User: A tryptophan on one of the target's helices marks this site, on an AraC effector-binding domain-containing protein from Bacilli.

Target: MKLYEIDSVRTNNFSKDVGEKIGQLWSQVMSQVQNDDTVIYGIYHDYENDYHGDYTLTIASEQKTVKRLLDIPSQKYELFPVDTTSEIGVIEAWQKVWSLEEESKIERTYQYDFEKYDLDGTVTLYIGIQ

Starting minibinder: SVEEKFQELIDLLDEIKEASSKPRLVKIMKSHLVGPFLKIAPFLKKEYGEEEKEKVREMEESVLEQMISVLEEYKNQ

Structure prediction before any mutation:
């Protein structure tokens, strides 16, 4: 699946500056996206190890940009729906993923994982699995 | 407090949405920014244990302050 990078950041969830890095990422995305009618992706990739380590977060779209083409592999994905009526629906879906992983009920590849923000307002996590 | 900063972030994002020509993109940003805040809290609890609740809350508050500061700069652009 071919997507166009808008902007990206290298961080981890334990970094002292994670809020600044992710906030600045979105500030740049808001400045660069001209139209409000494209499918947006939040993509987690280049993991150092697992979800405890460094990763790259890329915001991408289906609309062509001046930045690099990102080719998402056709590996197996487990899909997790996000409750869009909840302000914490995205993290609740991630918490379910982590719970299943700790219970060994899914085997993650740690290659690519992404959040898809569709035009109809649906949000889905795609988790790379073996 | 973490709760006060969280509400401040929500209010700021809603203000940005009302002023924006791209309200859908702001809603996506809101969903993603609120998510990272809560992604950090579970990791901090595992890392520090329950007896370090004050340190966890200080780190949560710091993350929220960082996001608010960056978004206020964006709004004023």

How should I read the trials?

Model: Every structure and change in binding here is computed, not measured. Each trial makes several substitutions in the working design, the best binder so far, so its outcome belongs to the whole set.

User: Is binding better after R24K+M29E+Y74D, or not?

Model: Not better; it is predicted to be about unchanged. Lys24 keeps arginine's backbone hydrogen bond to target Asp36 but drops those to target Thr38, Tyr117 and Asp118. Glu29 still lies against target Trp26 and Met30, while Asp74 trades packing for a hydrogen bond to target Ser27.

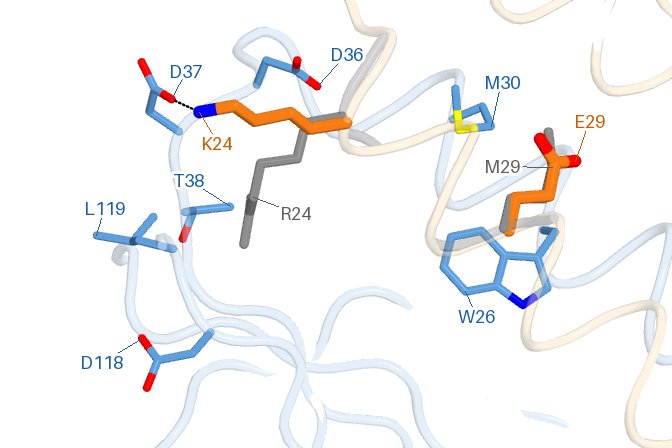
R24K and M29E, old side chains gray and new orange, with target Trp26, Met30 and Asp36 in blue. Throughout, dashed lines are the polar contacts of just the one model drawn; some don't hold up in repeat predictions, and the text doesn't count them.

User: How would R24Y+H32G+V70K change engagement with the target?

Model: It greatly weakens predicted engagement, leaving no reliable pose. Glycine removes the ring that rests on target Trp26 and Leu57 and can destabilize a helix, so it may contribute.

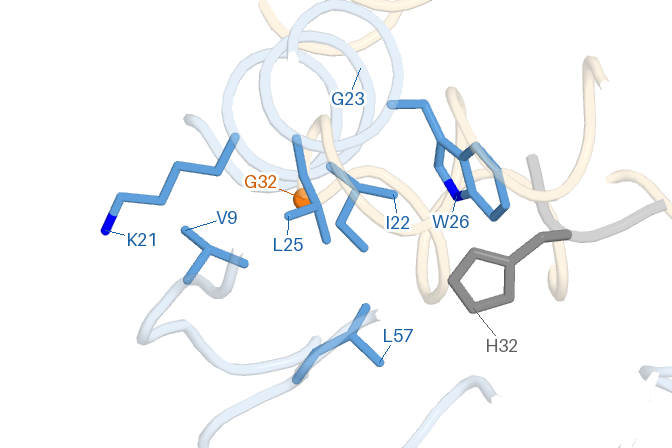
H32G, laid onto the earlier pose, near target Ile22, Trp26 and Leu57.

User: How does K30R+M67V+Y74V stack up against the working design?

Model: Roughly level, as modelled. Arg30 preserves the salt bridge to target Glu87, and the valines keep their predecessors' target partners: Gly19 for Val67, Ser27 and Met30 for Val74.

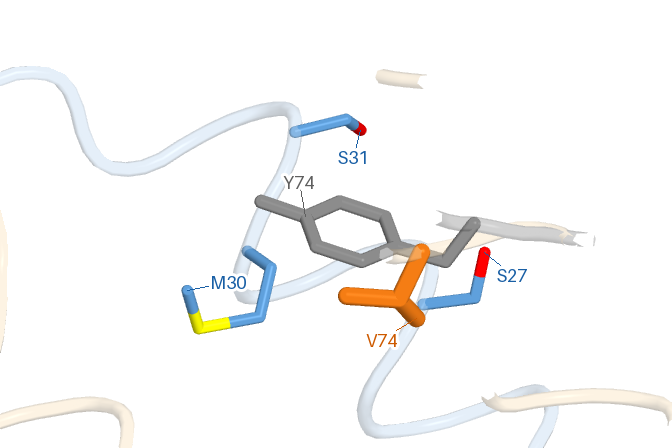
Y74V beside target Ser27, Met30 and Ser31.

User: If built, would L12V+K22A+F43Y beat the working design?

Model: Yes, by prediction, and it becomes the working design. Ala22, in a loop, stays against target Asp36 but loses lysine's hydrogen bonds, while binder Ser21 and Arg24 gain bonds to the target backbone. Tyr43 loses phenylalanine's aromatic contacts, and position 12 has no steady partner either way, so the contacts don't readily explain the gain.

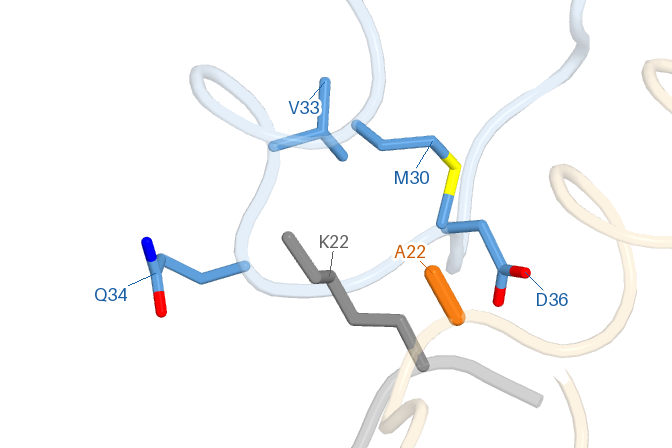
K22A near target Met30, Val33, Gln34 and Asp36.

User: After M29W+K39N+Y74T, does the binder bind more or less avidly?

Model: Far less avidly, the prediction suggests. Trp29 spreads further along the target helix carrying Trp26, a residue that binder Leu25 stops touching. Asn39 exchanges lysine's contacts around target Ile91 for Trp98, and Thr74 swaps packing for a hydrogen bond to target Ser27.

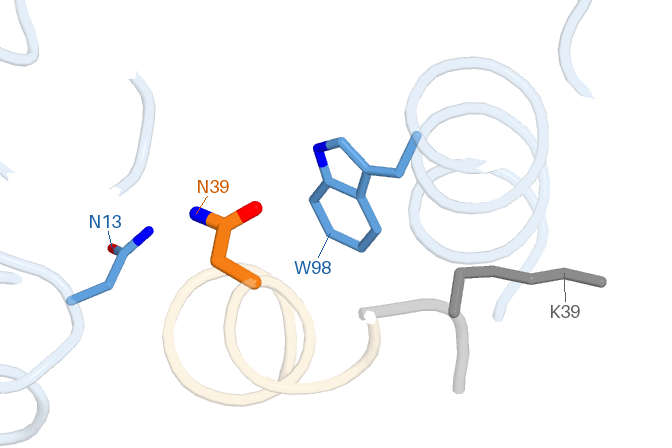
K39N, with the old binder laid onto the new pose, near target Asn13 and Trp98.

User: What's the verdict on R24Y+L25I+M59S?

Model: Unfavorable, with much weaker predicted binding and no dependable placement. Met59 only grazes the target, so suspicion falls more on the others: a rigid ring may not fit where Arg24 reaches the target backbone, and isoleucine may disturb Leu25's fit against target Met30, Val33 and Ile40.

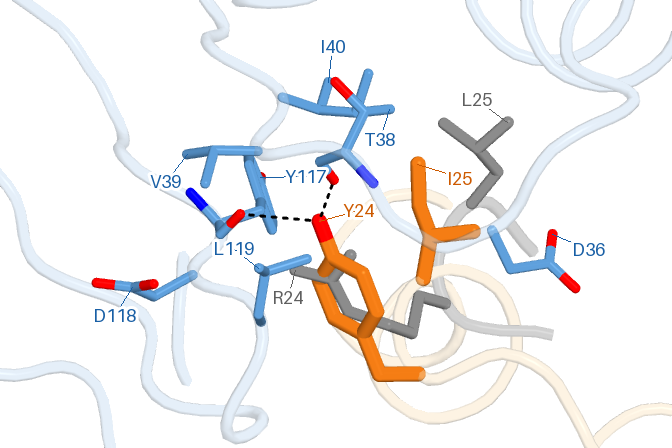
R24Y and L25I near target Asp36, Ile40 and Tyr117.

User: Is binding better after R24P+V63F+V70Y?

Model: No, it's predicted to be far worse, and the pose is uncertain. Proline lacks the amide hydrogen that probably bonds to target Asp36. The aromatic rings may also crowd the target helix where the valines meet its Val18 and Gly23.

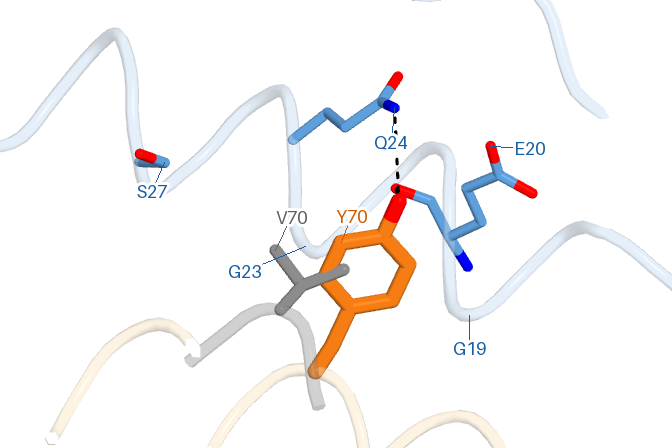
V70Y beside target Glu20, Gly23 and Gln24.

User: How would K30H+H32I+I40F change engagement?

Model: It sharply weakens modelled engagement, and the binder shifts. His30 loses the salt bridge to target Glu87. Ile32 finds hydrophobic partners but cannot replace histidine's hydrogen bonds to target Trp26 and Glu115. Phe40 leaves target Ile91 and merely brushes Trp98.

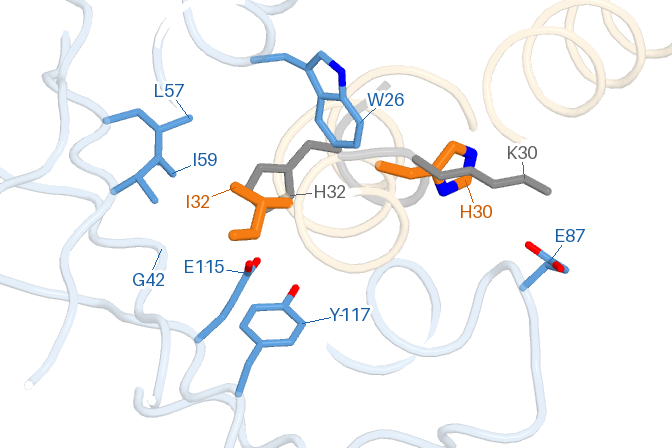
H32I and K30H among target Trp26, Leu57, Glu87 and Glu115.

User: How does I28S+Q66F+Y74E stack up?

Model: Far behind in predicted binding, with no trustworthy pose. Small, polar serine plausibly suits target Trp26, Ile40 and Tyr117 less than isoleucine does, and Phe66 may be too bulky where glutamine lies over target Gly19.

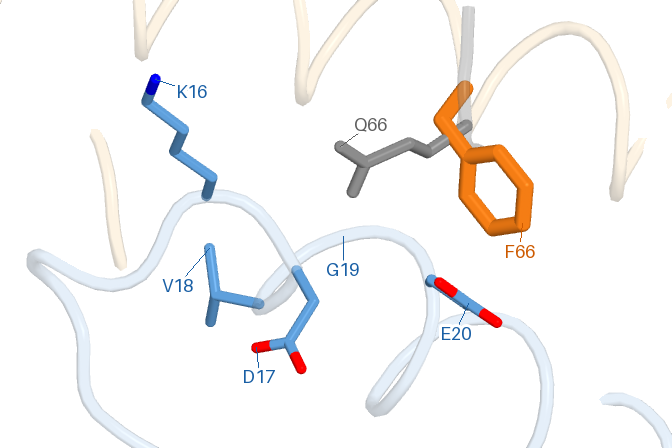
Q66F beside target Lys16, Gly19 and Glu20.

User: Would I28V+P36E+S62N beat the working design?

Model: It is expected to, yes, and all three carry forward. Val28 keeps isoleucine's hydrophobic partners. Unlike proline, Glu36 reaches target Ile22 and hydrogen-bonds to Tyr44, despite the target's like-charged Glu115 nearby. Removing a mid-helix proline may help too. Position 62 still makes no lasting contact.

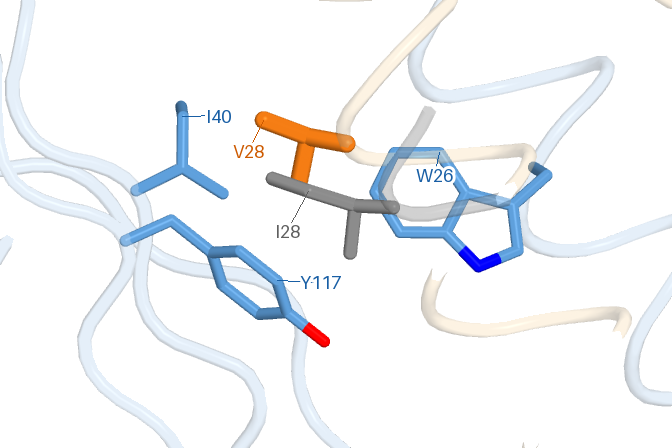
I28V against target Trp26, Ile40 and Tyr117.

User: After P23N+K39I+V70N, is binding more or less avid?

Model: Much less avid, as computed. Lys39 hydrogen-bonds to target Tyr44 and lies along Ile91, Trp94 and Trp98, whereas Ile39 hardly reaches the target. Asn70 gives up valine's packing around target Gly23. A new backbone bond from Asn23 to target Asp36 apparently cannot compensate.

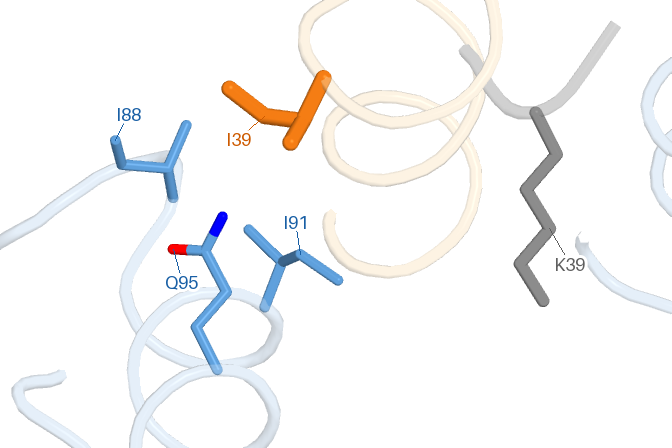
K39I, with the old binder laid onto the new pose, near target Ile88, Ile91 and Gln95.

User: What's the verdict on L33M+Y43M+K46I?

Model: Neutral, with similar predicted binding. In the working design, Tyr43 now sits against target Asn13, Phe14, Tyr51 and Trp98, and methionine covers the same patch. Met33 loses target Ile22 and Ile46 loses target Tyr51, perhaps offset by a salt bridge from binder Lys39 to target Glu115.

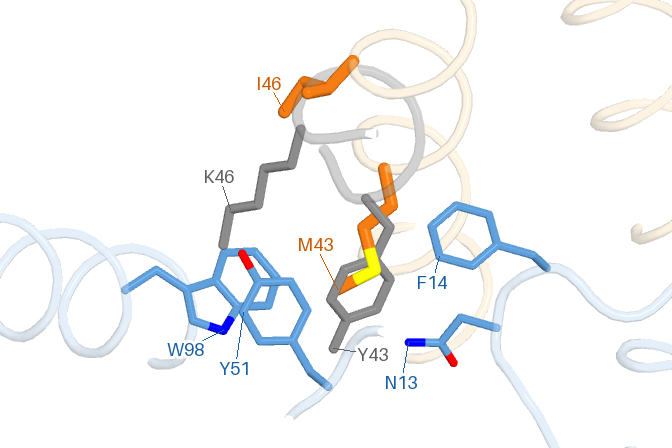
Y43M and K46I near target Phe14, Tyr51 and Trp98.

User: Is binding better after P23T+L25Y+L38H, or not?

Model: Not better; the prediction is about even. Tyr25 fits leucine's hydrophobic patch and extends to target Ile6. Its backbone bond to target Asp36 disappears, but Thr23 makes one. His38 retains leucine's contacts with target Ile88 and Ile91.

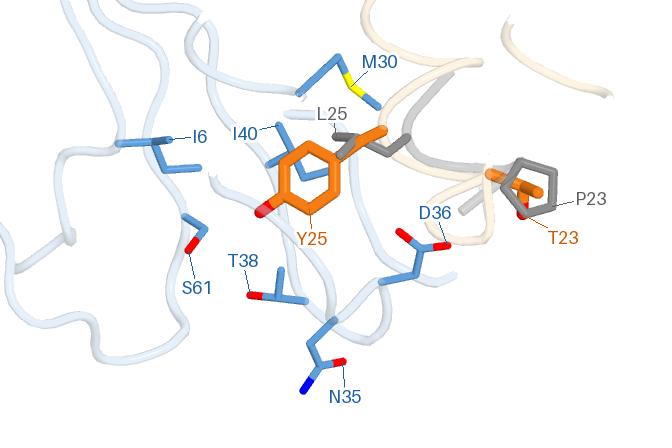
L25Y and P23T near target Ile6, Met30, Asp36 and Ile40.

User: How would R24N+Y43I+K55L change engagement?

Model: It leaves predicted engagement essentially unchanged. Asn24 loses arginine's longer reach but holds target Asp36 through both backbone and side chain. Ile43 keeps tyrosine's aromatic neighbors, suggesting a ring is optional there. Position 55 stays off the interface.

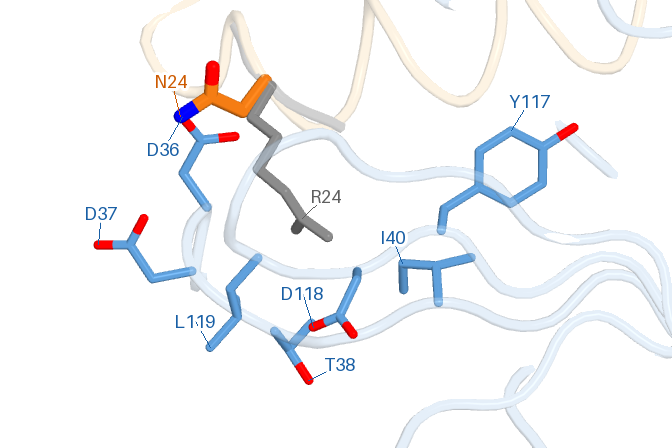
R24N near target Asp36, Thr38, Tyr117 and Asp118.

User: How does K39G+K46Q+Y74F compare with the working design?

Model: Behind it on predicted binding. Gly39 forfeits lysine's bond to target Tyr44 and most of its packing, and Gln46 lets go of target Tyr51. Phe74 preserves tyrosine's contacts, making it a less likely cause.

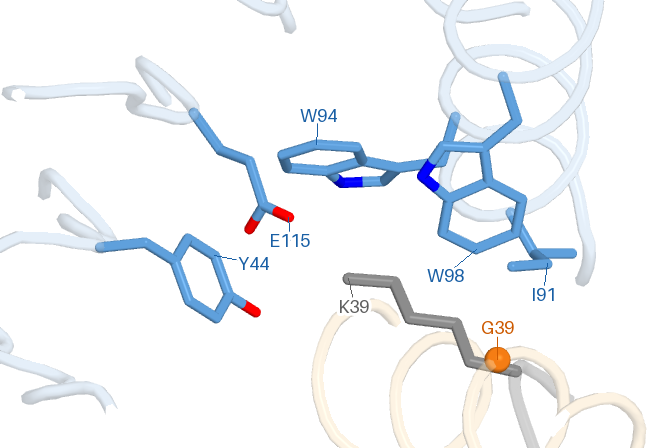
K39G near target Tyr44, Ile91, Trp94 and Trp98.

User: If built, would P42A+K55L+Q66G beat the working design?

Model: Most likely, according to the prediction, so it is kept. Ala42 meets target Trp98 as proline does, and Leu55 has no steady partner. Gly66 sheds glutamine's hydrogen bonds to the target backbone, while binder Asn62 gains one to target Lys16, and binder Tyr43 one to target Trp98. A more regular helix or a closer fit might explain the gain.

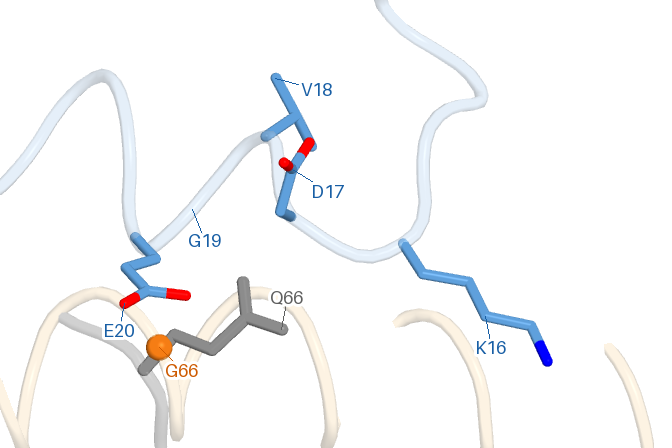
Q66G beside target Lys16, Gly19 and Glu20.

User: Which design is best overall?

Model: That one, predicted to bind far better than the start, with a confidently modelled interface. It combines L12V+K22A+F43Y, I28V+P36E+S62N and P42A+K55L+Q66G.

Final sequence: SVEEKFQELIDVLDEIKEASSAPRLVKVMKSHLVGEFLKIAAYLKKEYGEEEKELVREMEENVLEGMISVLEEYKNQ

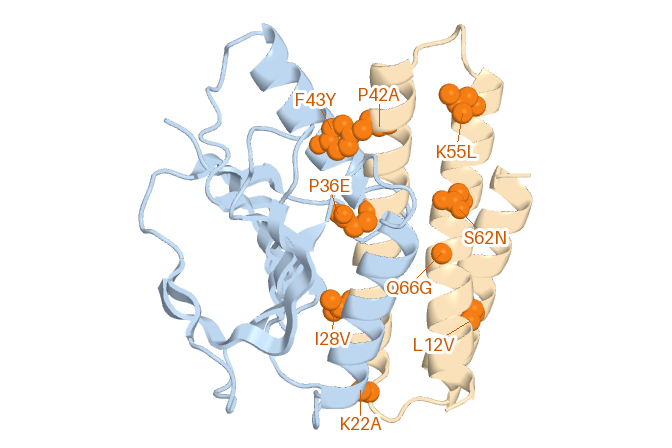
The final complex, target pale blue and binder pale orange, with side chains that differ from the start as orange spheres.

User: What does this target want from a binder?

Model: The predictions favor a largely hydrophobic face on the binder's second helix. Binder positions 25, 28, 29 and 33 suit nonpolar side chains around target Trp26, Met30 and Ile40, while position 43 accepts aromatic or aliphatic ones against target Phe14, Tyr51 and Trp98. Between these patches, binder His32, Glu36 and Lys39 combine packing with hydrogen bonds to target Tyr44. Binder position 24 accepts arginine, lysine or asparagine, each keeping the backbone bond to target Asp36. On the third helix, compact Val63, Gly66 and Val70 suit the target surface around Gly19 and Gly23.

The predictions disfavor sets that put tyrosine or proline at binder position 24, put serine at 28, replace His32 or Lys39, add rings at 63, 66 or 70, or make 70 polar. Each warning is an inference, since none of these substitutions appears alone.